# Mutating a nanobody against a cyclophilin-like protein

The target was a cyclophilin-like domain-containing protein from Actinomycetes.

Target sequence: MNEGTPITFTVGDRTIRARLNNSDAARDFEEMLPVTLPWFRNLDIEYISELSDPLTETGPFYTDVQPGDIVYYNPRDSVTIIYEPTSSVPTLTKMGEITSDVSVFEDLPANVDMRIEAG

Starting nanobody, numbered sequentially along the chain: EVQLVESGGGVVQPGGSLRLSCAASGFTFSDADMYWYRQAAGIERELIASINYKGSTLYVKSVKGRFTISRDNSENTMYLQMNSLRAEDTGLYYCATVRFEGGEYIRVLHWGQGTLVTVSS

This is the structural model for those sequences.
């Protein structure tokens, strides 16, 4: 049971709640907070932020993502929020999950800055 | 149409070596992230190594130090050099890809048909 750090994404007046797990990638990401990152919508299923510095990735790797998962894609140094069901994907490390209504991502702009902070 | 064709499998004794190839077509190979998976009988496919578009590699613990993944973008081919083979390396070896096209990540895995590696005395 990875009960980690609650975090909040802020987009304009919207607040999106999430929780980081205890993976090495999640711990590295928490050390970046607070931060504002650019995100882009990919394939109408996910939002991606490509980081300037890689996170520490130790696995475990999995391919069965669910809406709400926050994952790290090592080959492109990117953090990804999955918001729609999708088929099997390659090497991902789960680093957290969205804990509020995931459907909010359906209404966000294709390119959006989100402020992320602990709490 | 994306196609991946594995070759180079065979029967080898423990401690031996094999070199697998994955010939790719139907996409921009130099922009893609590439993967080797294996599947032993009765077990799910497992990732064993990956190489990203820039040539950076990742290996799982069970093969690190024995296997080397590489790519040749001029030949649209990825390789897996397997040394110090063990009986537990027996299985069907697959290559796979995640593509990057038009500013989008195409995250649906595409698989080849596989090439069989048998390690037995």
């Amino acid at each position: 049971m990875n009960e980690g750090t609650p975090i909040t994404f802020t987009v304009g007046d919207r607040t999106i709640r999430a929780r980081l797990n205890n993976s090495d990638a999640a711990r590295d990401f928490e050390e970046m907070l607070p931060v504002t990152l650019p995100w882009f919508r990919n394939l109408d299923i996910e939002y991606i932020s490509e980081l300037s510095d890689p996170l520490t990735e130790t696995g475990p790797f999995y391919t069965d993502v669910q809406p709400g998962d926050i994952v790290y894609y090592n080959p492109r140094d990117s953090v990804t929020i999955i918001y729609e069901p999708t088929s099997s994907v390659p090497t991902l490390t789960k680093m957290g999950e969205i804990t509020s209504d995931v459907s909010v991502f359906e209404d966000l702009p294709a390119n959006v800055d989100m402020r992320i902070e602990a709490g | 149409e994306v196609q991946l064709v594995e070759s180079g499998g065979g029967v080898v004794q423990p401690g031996g070596s094999l070199r697998l190839s994955c010939a790719a077509s139907g996409f921009t190979f130099s922009d893609a992230d590439m993967y080797w998976y294996r599947q032993a009988a009765g077990i799910e496919r497992e990732l064993i190594a990956s190489i990203n578009y820039k040539g950076s590699t990742l290996y799982v613990k069970s093969v690190k130090g024995r296997f080397t993944i590489s790519r040749d973008n001029s030949e649209n081919t990825m390789y897996l050099q397997m040394n110090s083979l063990r009986a537990e390396d027996t299985g069907l070896y697959y290559c796979a890809t995640v593509r990057f096209e038009g500013g989008e990540y195409i995250r649906v895995l595409h698989w080849g048909q596989g090439t069989l590696v048998t390690v037995s005395s």

Every structure and outcome here came from computation, not from a laboratory measurement.

Step 1. The nanobody received arginine in place of Tyr35, glutamine in place of Leu58 and asparagine in place of Tyr105. Computed binding went down sharply. On the target, Tyr35 had hydrogen-bonded to Tyr73, Leu58 had touched Phe61, and Tyr105 had hydrogen-bonded to Asn42 and Glu50. The variant could not be placed reliably, and no single mutation could be blamed.

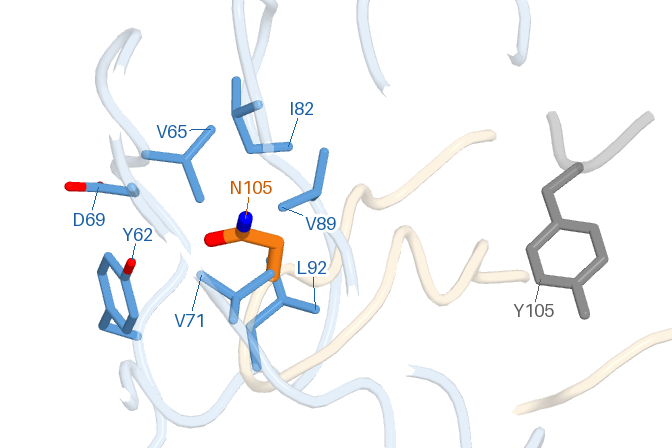
Asparagine in place of Tyr105, overlaid on the earlier pose, with the old side chain gray, the new one orange and target residues, including Val71 and Val89, blue. These views use one predicted model apiece and draw its polar contacts as dashes; the discussion ignores those that don't recur across predictions.

Step 2. Arginine in place of Glu104, in the binder's CDR3 loop, left predicted binding about the same. Both side chains only grazed the target's Asn42, which may be why reversing the charge mattered little. The starting design stayed.

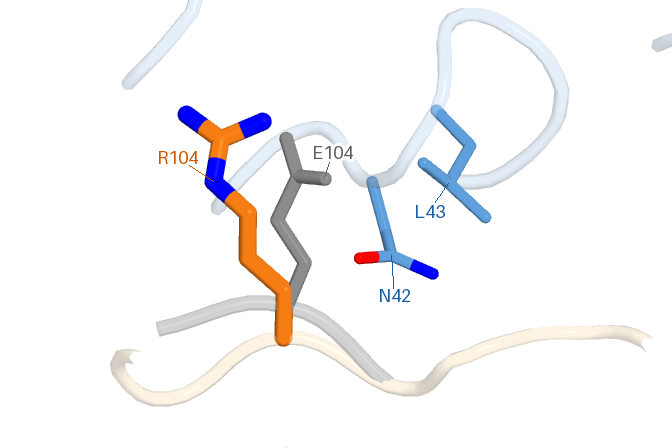
Arginine in place of Glu104, with target Asn42 and Leu43.

Step 3. Threonine in place of Tyr35, in CDR1, was predicted to weaken binding greatly. The tyrosine had lain against target Pro90 and Thr91 while bonding to Tyr73. No dependable pose emerged, perhaps because threonine was too small to cover that patch.

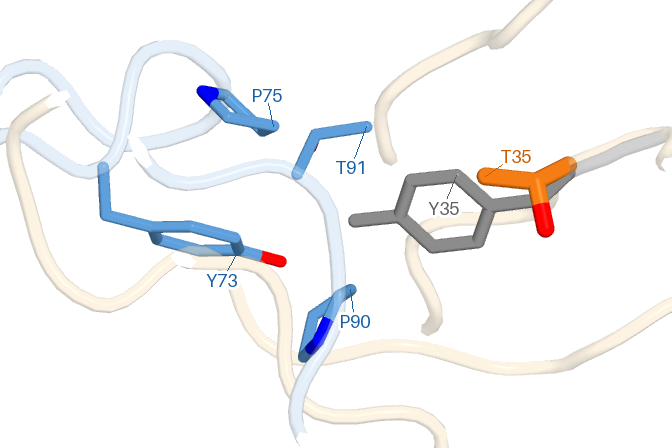
Threonine in place of Tyr35, overlaid on the earlier pose, with target Tyr73, Pro90 and Thr91.

Step 4. Histidine in place of Val108, in CDR3, had an essentially neutral predicted effect and was not kept. Valine had merely brushed target Ser87, and histidine found no lasting partner.

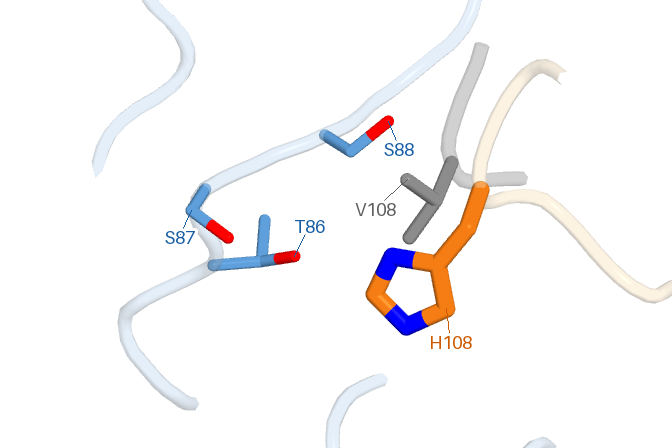
Histidine in place of Val108, with target Thr86, Ser87 and Ser88.

Step 5. With valine in place of Leu109, the nanobody was predicted to bind more tightly. This CDR3 position shifted its contact from target Pro90 to Val89, while binder Tyr105 gained target Phe40 and binder Arg107 gained target Leu43. The shorter side chain may have let the loop settle closer. This became the best design so far.

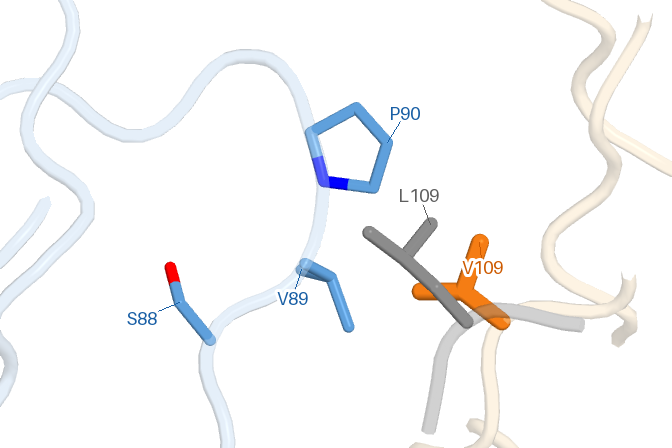
Valine in place of Leu109, with target Val89 and Pro90.

Step 6. Phenylalanine in place of Val98, also in CDR3, had a strongly negative predicted effect. Valine had nestled against target Val89 and Pro90, where there was probably no room for a ring. The variant had no trustworthy pose.

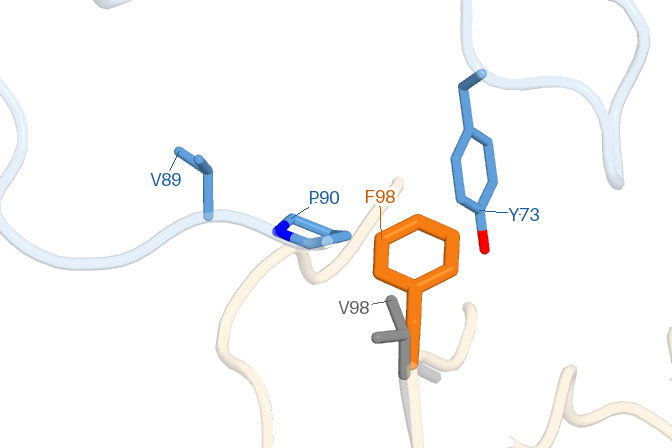
Phenylalanine in place of Val98, with target Tyr73, Val89 and Pro90.

Step 7. Aspartate in place of Asn52, in CDR2, was predicted to weaken binding. It still touched target Pro75 but lost the hydrogen bond to that residue's backbone, where a negative charge may have been unwelcome. New contacts from binder Arg107 to target Ile45 and Thr86 did not compensate.

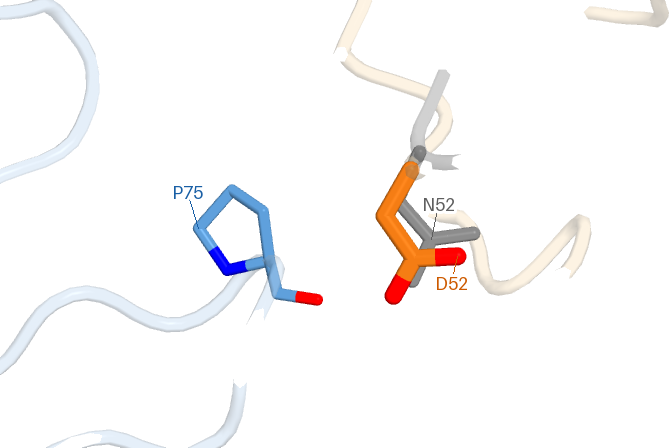
Aspartate in place of Asn52, with target Pro75.

Step 8. Arginine in place of Leu58, glutamate in place of Tyr105 and glutamine in place of Arg107 sent computed binding far down. The original residues had covered target Phe61, Phe40 and Leu43, respectively, and Arg107 had formed a salt bridge with target Glu46. With no reliable pose and simultaneous mutations, the cause remained unresolved.

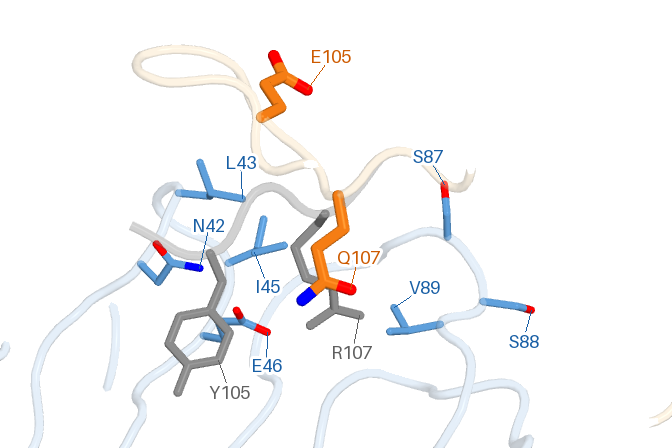
Glutamine in place of Arg107 and glutamate in place of Tyr105, with target Asn42, Leu43, Glu46 and Val89.

Step 9. Phenylalanine in place of Tyr35 was predicted to strengthen binding. Removing the hydroxyl cost the hydrogen bond to target Tyr73, but the ring now rested against Tyr73 and Pro75 as well as Pro90 and Thr91. Binder Asp33 also gained packing against Tyr73. This largely nonpolar patch apparently valued the ring above the hydroxyl, and the variant became the best design so far.

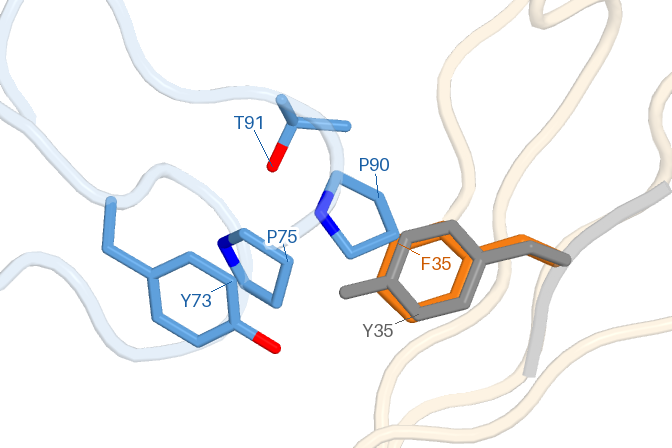
Phenylalanine in place of Tyr35, with target Tyr73, Pro75, Pro90 and Thr91.

Step 10. With aspartate in place of Phe100, in CDR3, computed binding went down. A salt bridge replaced the ring's contact with target Arg76, and binder Asp33 lost its packing against target Tyr73. Arginine can stack against aromatic rings, which seemed worth more here than an added charge pair.

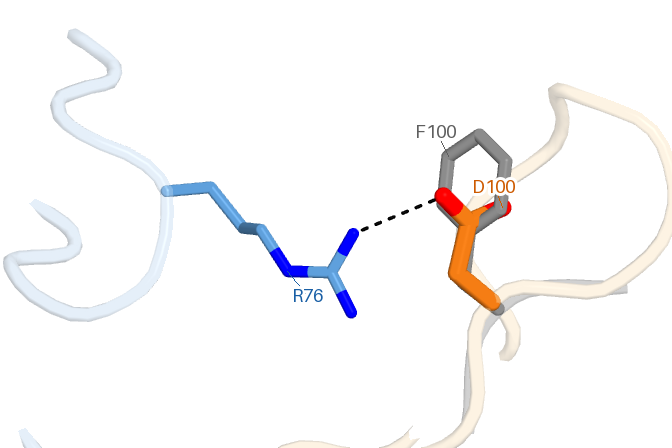
Aspartate in place of Phe100, with target Arg76.

Step 11. A variant with tryptophan in place of Phe35, aspartate in place of Tyr53 and glutamate in place of Tyr105 was predicted to bind far more weakly. Both tyrosines had leaned on target Arg76, and Phe35 had contacted target Pro75 and Pro90. Lost rings or crowding by tryptophan could have contributed, but no credible pose was available to examine.

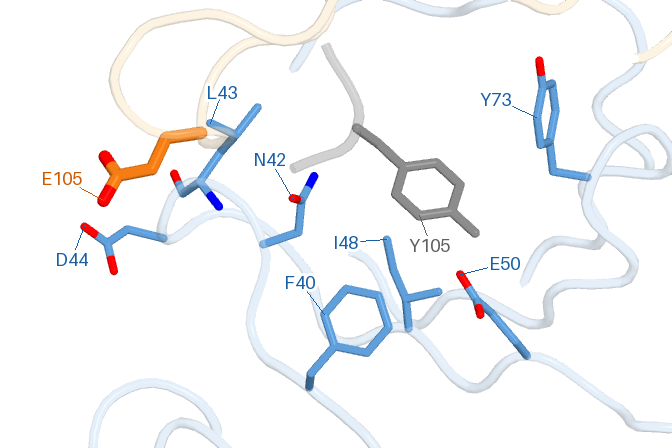
Glutamate in place of Tyr105, overlaid on the earlier pose, with target Phe40, Asn42, Ile48 and Glu50.

Step 12. Serine in place of Asn52, arginine in place of Glu104 and methionine in place of Tyr105 together had a positive predicted effect. Serine touched target Pro75 without the former hydrogen bond, and arginine reached target Phe40. Methionine kept the backbone hydrogen bond to target Asn42, gave up the bond to Glu50, and lay against Tyr73 and Val89. Binder Arg107 gained a hydrogen bond to target Thr86. No mutation could be credited alone, and all three entered the best design so far.

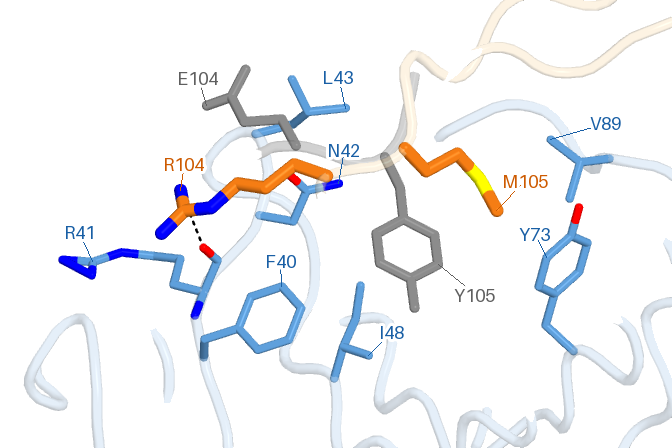
Methionine in place of Tyr105 and arginine in place of Glu104, with target Phe40, Asn42, Tyr73 and Val89.

Step 13. Threonine in place of Ser52 lowered computed binding. Contact with target Pro75 remained, but binder Asp33 and Leu58 lost packing against target Tyr73 and Asn74, respectively. The extra methyl group may have nudged the surfaces apart.

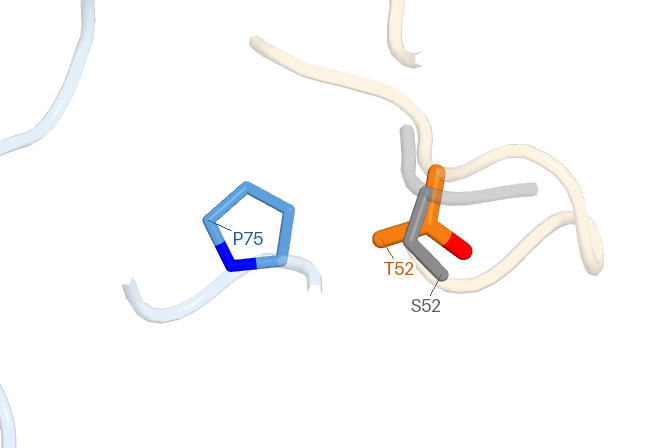
Threonine in place of Ser52, with target Pro75.

Step 14. Phenylalanine in place of Ser50, tyrosine in place of Leu58 and valine in place of Met105 were together predicted to weaken binding. Phe50 added contacts with target Asn74, Pro75 and Thr91, while Tyr58 held target Phe61 but lost Asn74. Val105 kept only the backbone bond to target Asn42. The losses may have outweighed the gains, though each mutation's share was unknown.

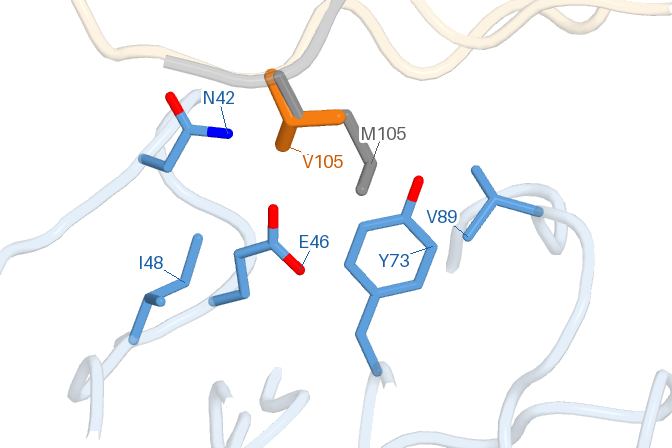
Valine in place of Met105, with target Asn42, Tyr73 and Val89.

Step 15. For glycine in place of Phe100, the predicted effect was negative. The ring had pressed against target Tyr73 and Arg76, whereas glycine scarcely reached Arg76. As with aspartate, the missing aromatic surface was the likely cost.

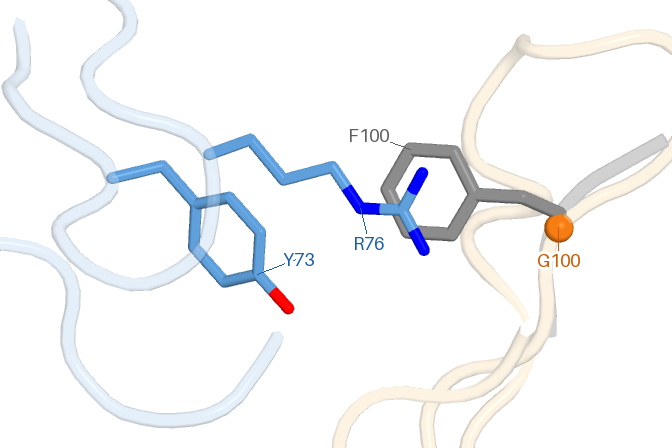
Glycine in place of Phe100, with target Tyr73 and Arg76.

Step 16. Serine in place of Leu58, in CDR2, left computed binding roughly unchanged and was not adopted. Both this position and binder Val60 lost contact with target Phe61, and serine only skimmed target Asn74. The contacts did not explain why this cost so little.

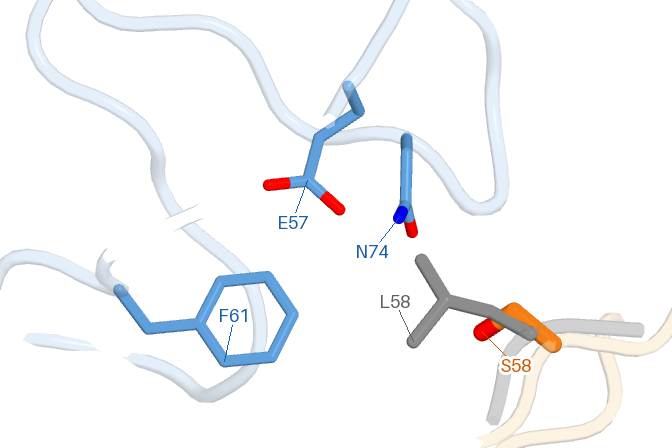
Serine in place of Leu58, with target Phe61 and Asn74.

The best design overall came from step 12 and carried Phe35, Ser52, Arg104, Met105 and Val109. It was predicted to bind far more tightly than the start, with moderate confidence in the modelled interface.

Final sequence: EVQLVESGGGVVQPGGSLRLSCAASGFTFSDADMFWYRQAAGIERELIASISYKGSTLYVKSVKGRFTISRDNSENTMYLQMNSLRAEDTGLYYCATVRFEGGRMIRVVHWGQGTLVTVSS

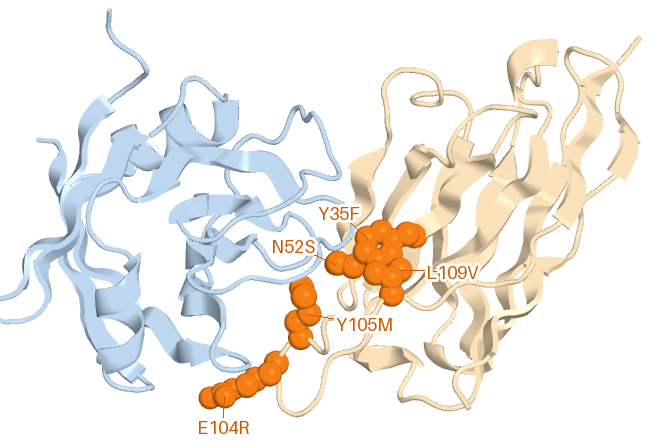
The final complex, with the target pale blue, the binder pale orange and the mutated side chains as orange spheres.

The predictions favored closely fitted, mostly nonpolar packing around the target's Tyr73, Pro75, Val89 and Pro90. In the binder, single mutations supported phenylalanine at 35, compact valines at 98 and 109, an aromatic ring at 100 against target Arg76, and a small, uncharged residue at 52. Arg104 and Met105 were favored only as a group with Ser52. Binder Asp33 and Arg107 kept salt bridges to target Arg76 and Glu46, though neither was tested alone, while positions 58 and 108 tolerated the single substitutions tried.

The predictions argued against threonine at binder position 35, a bulky ring at 98, aspartate or threonine at 52, and removing the ring at 100, even in exchange for a salt bridge.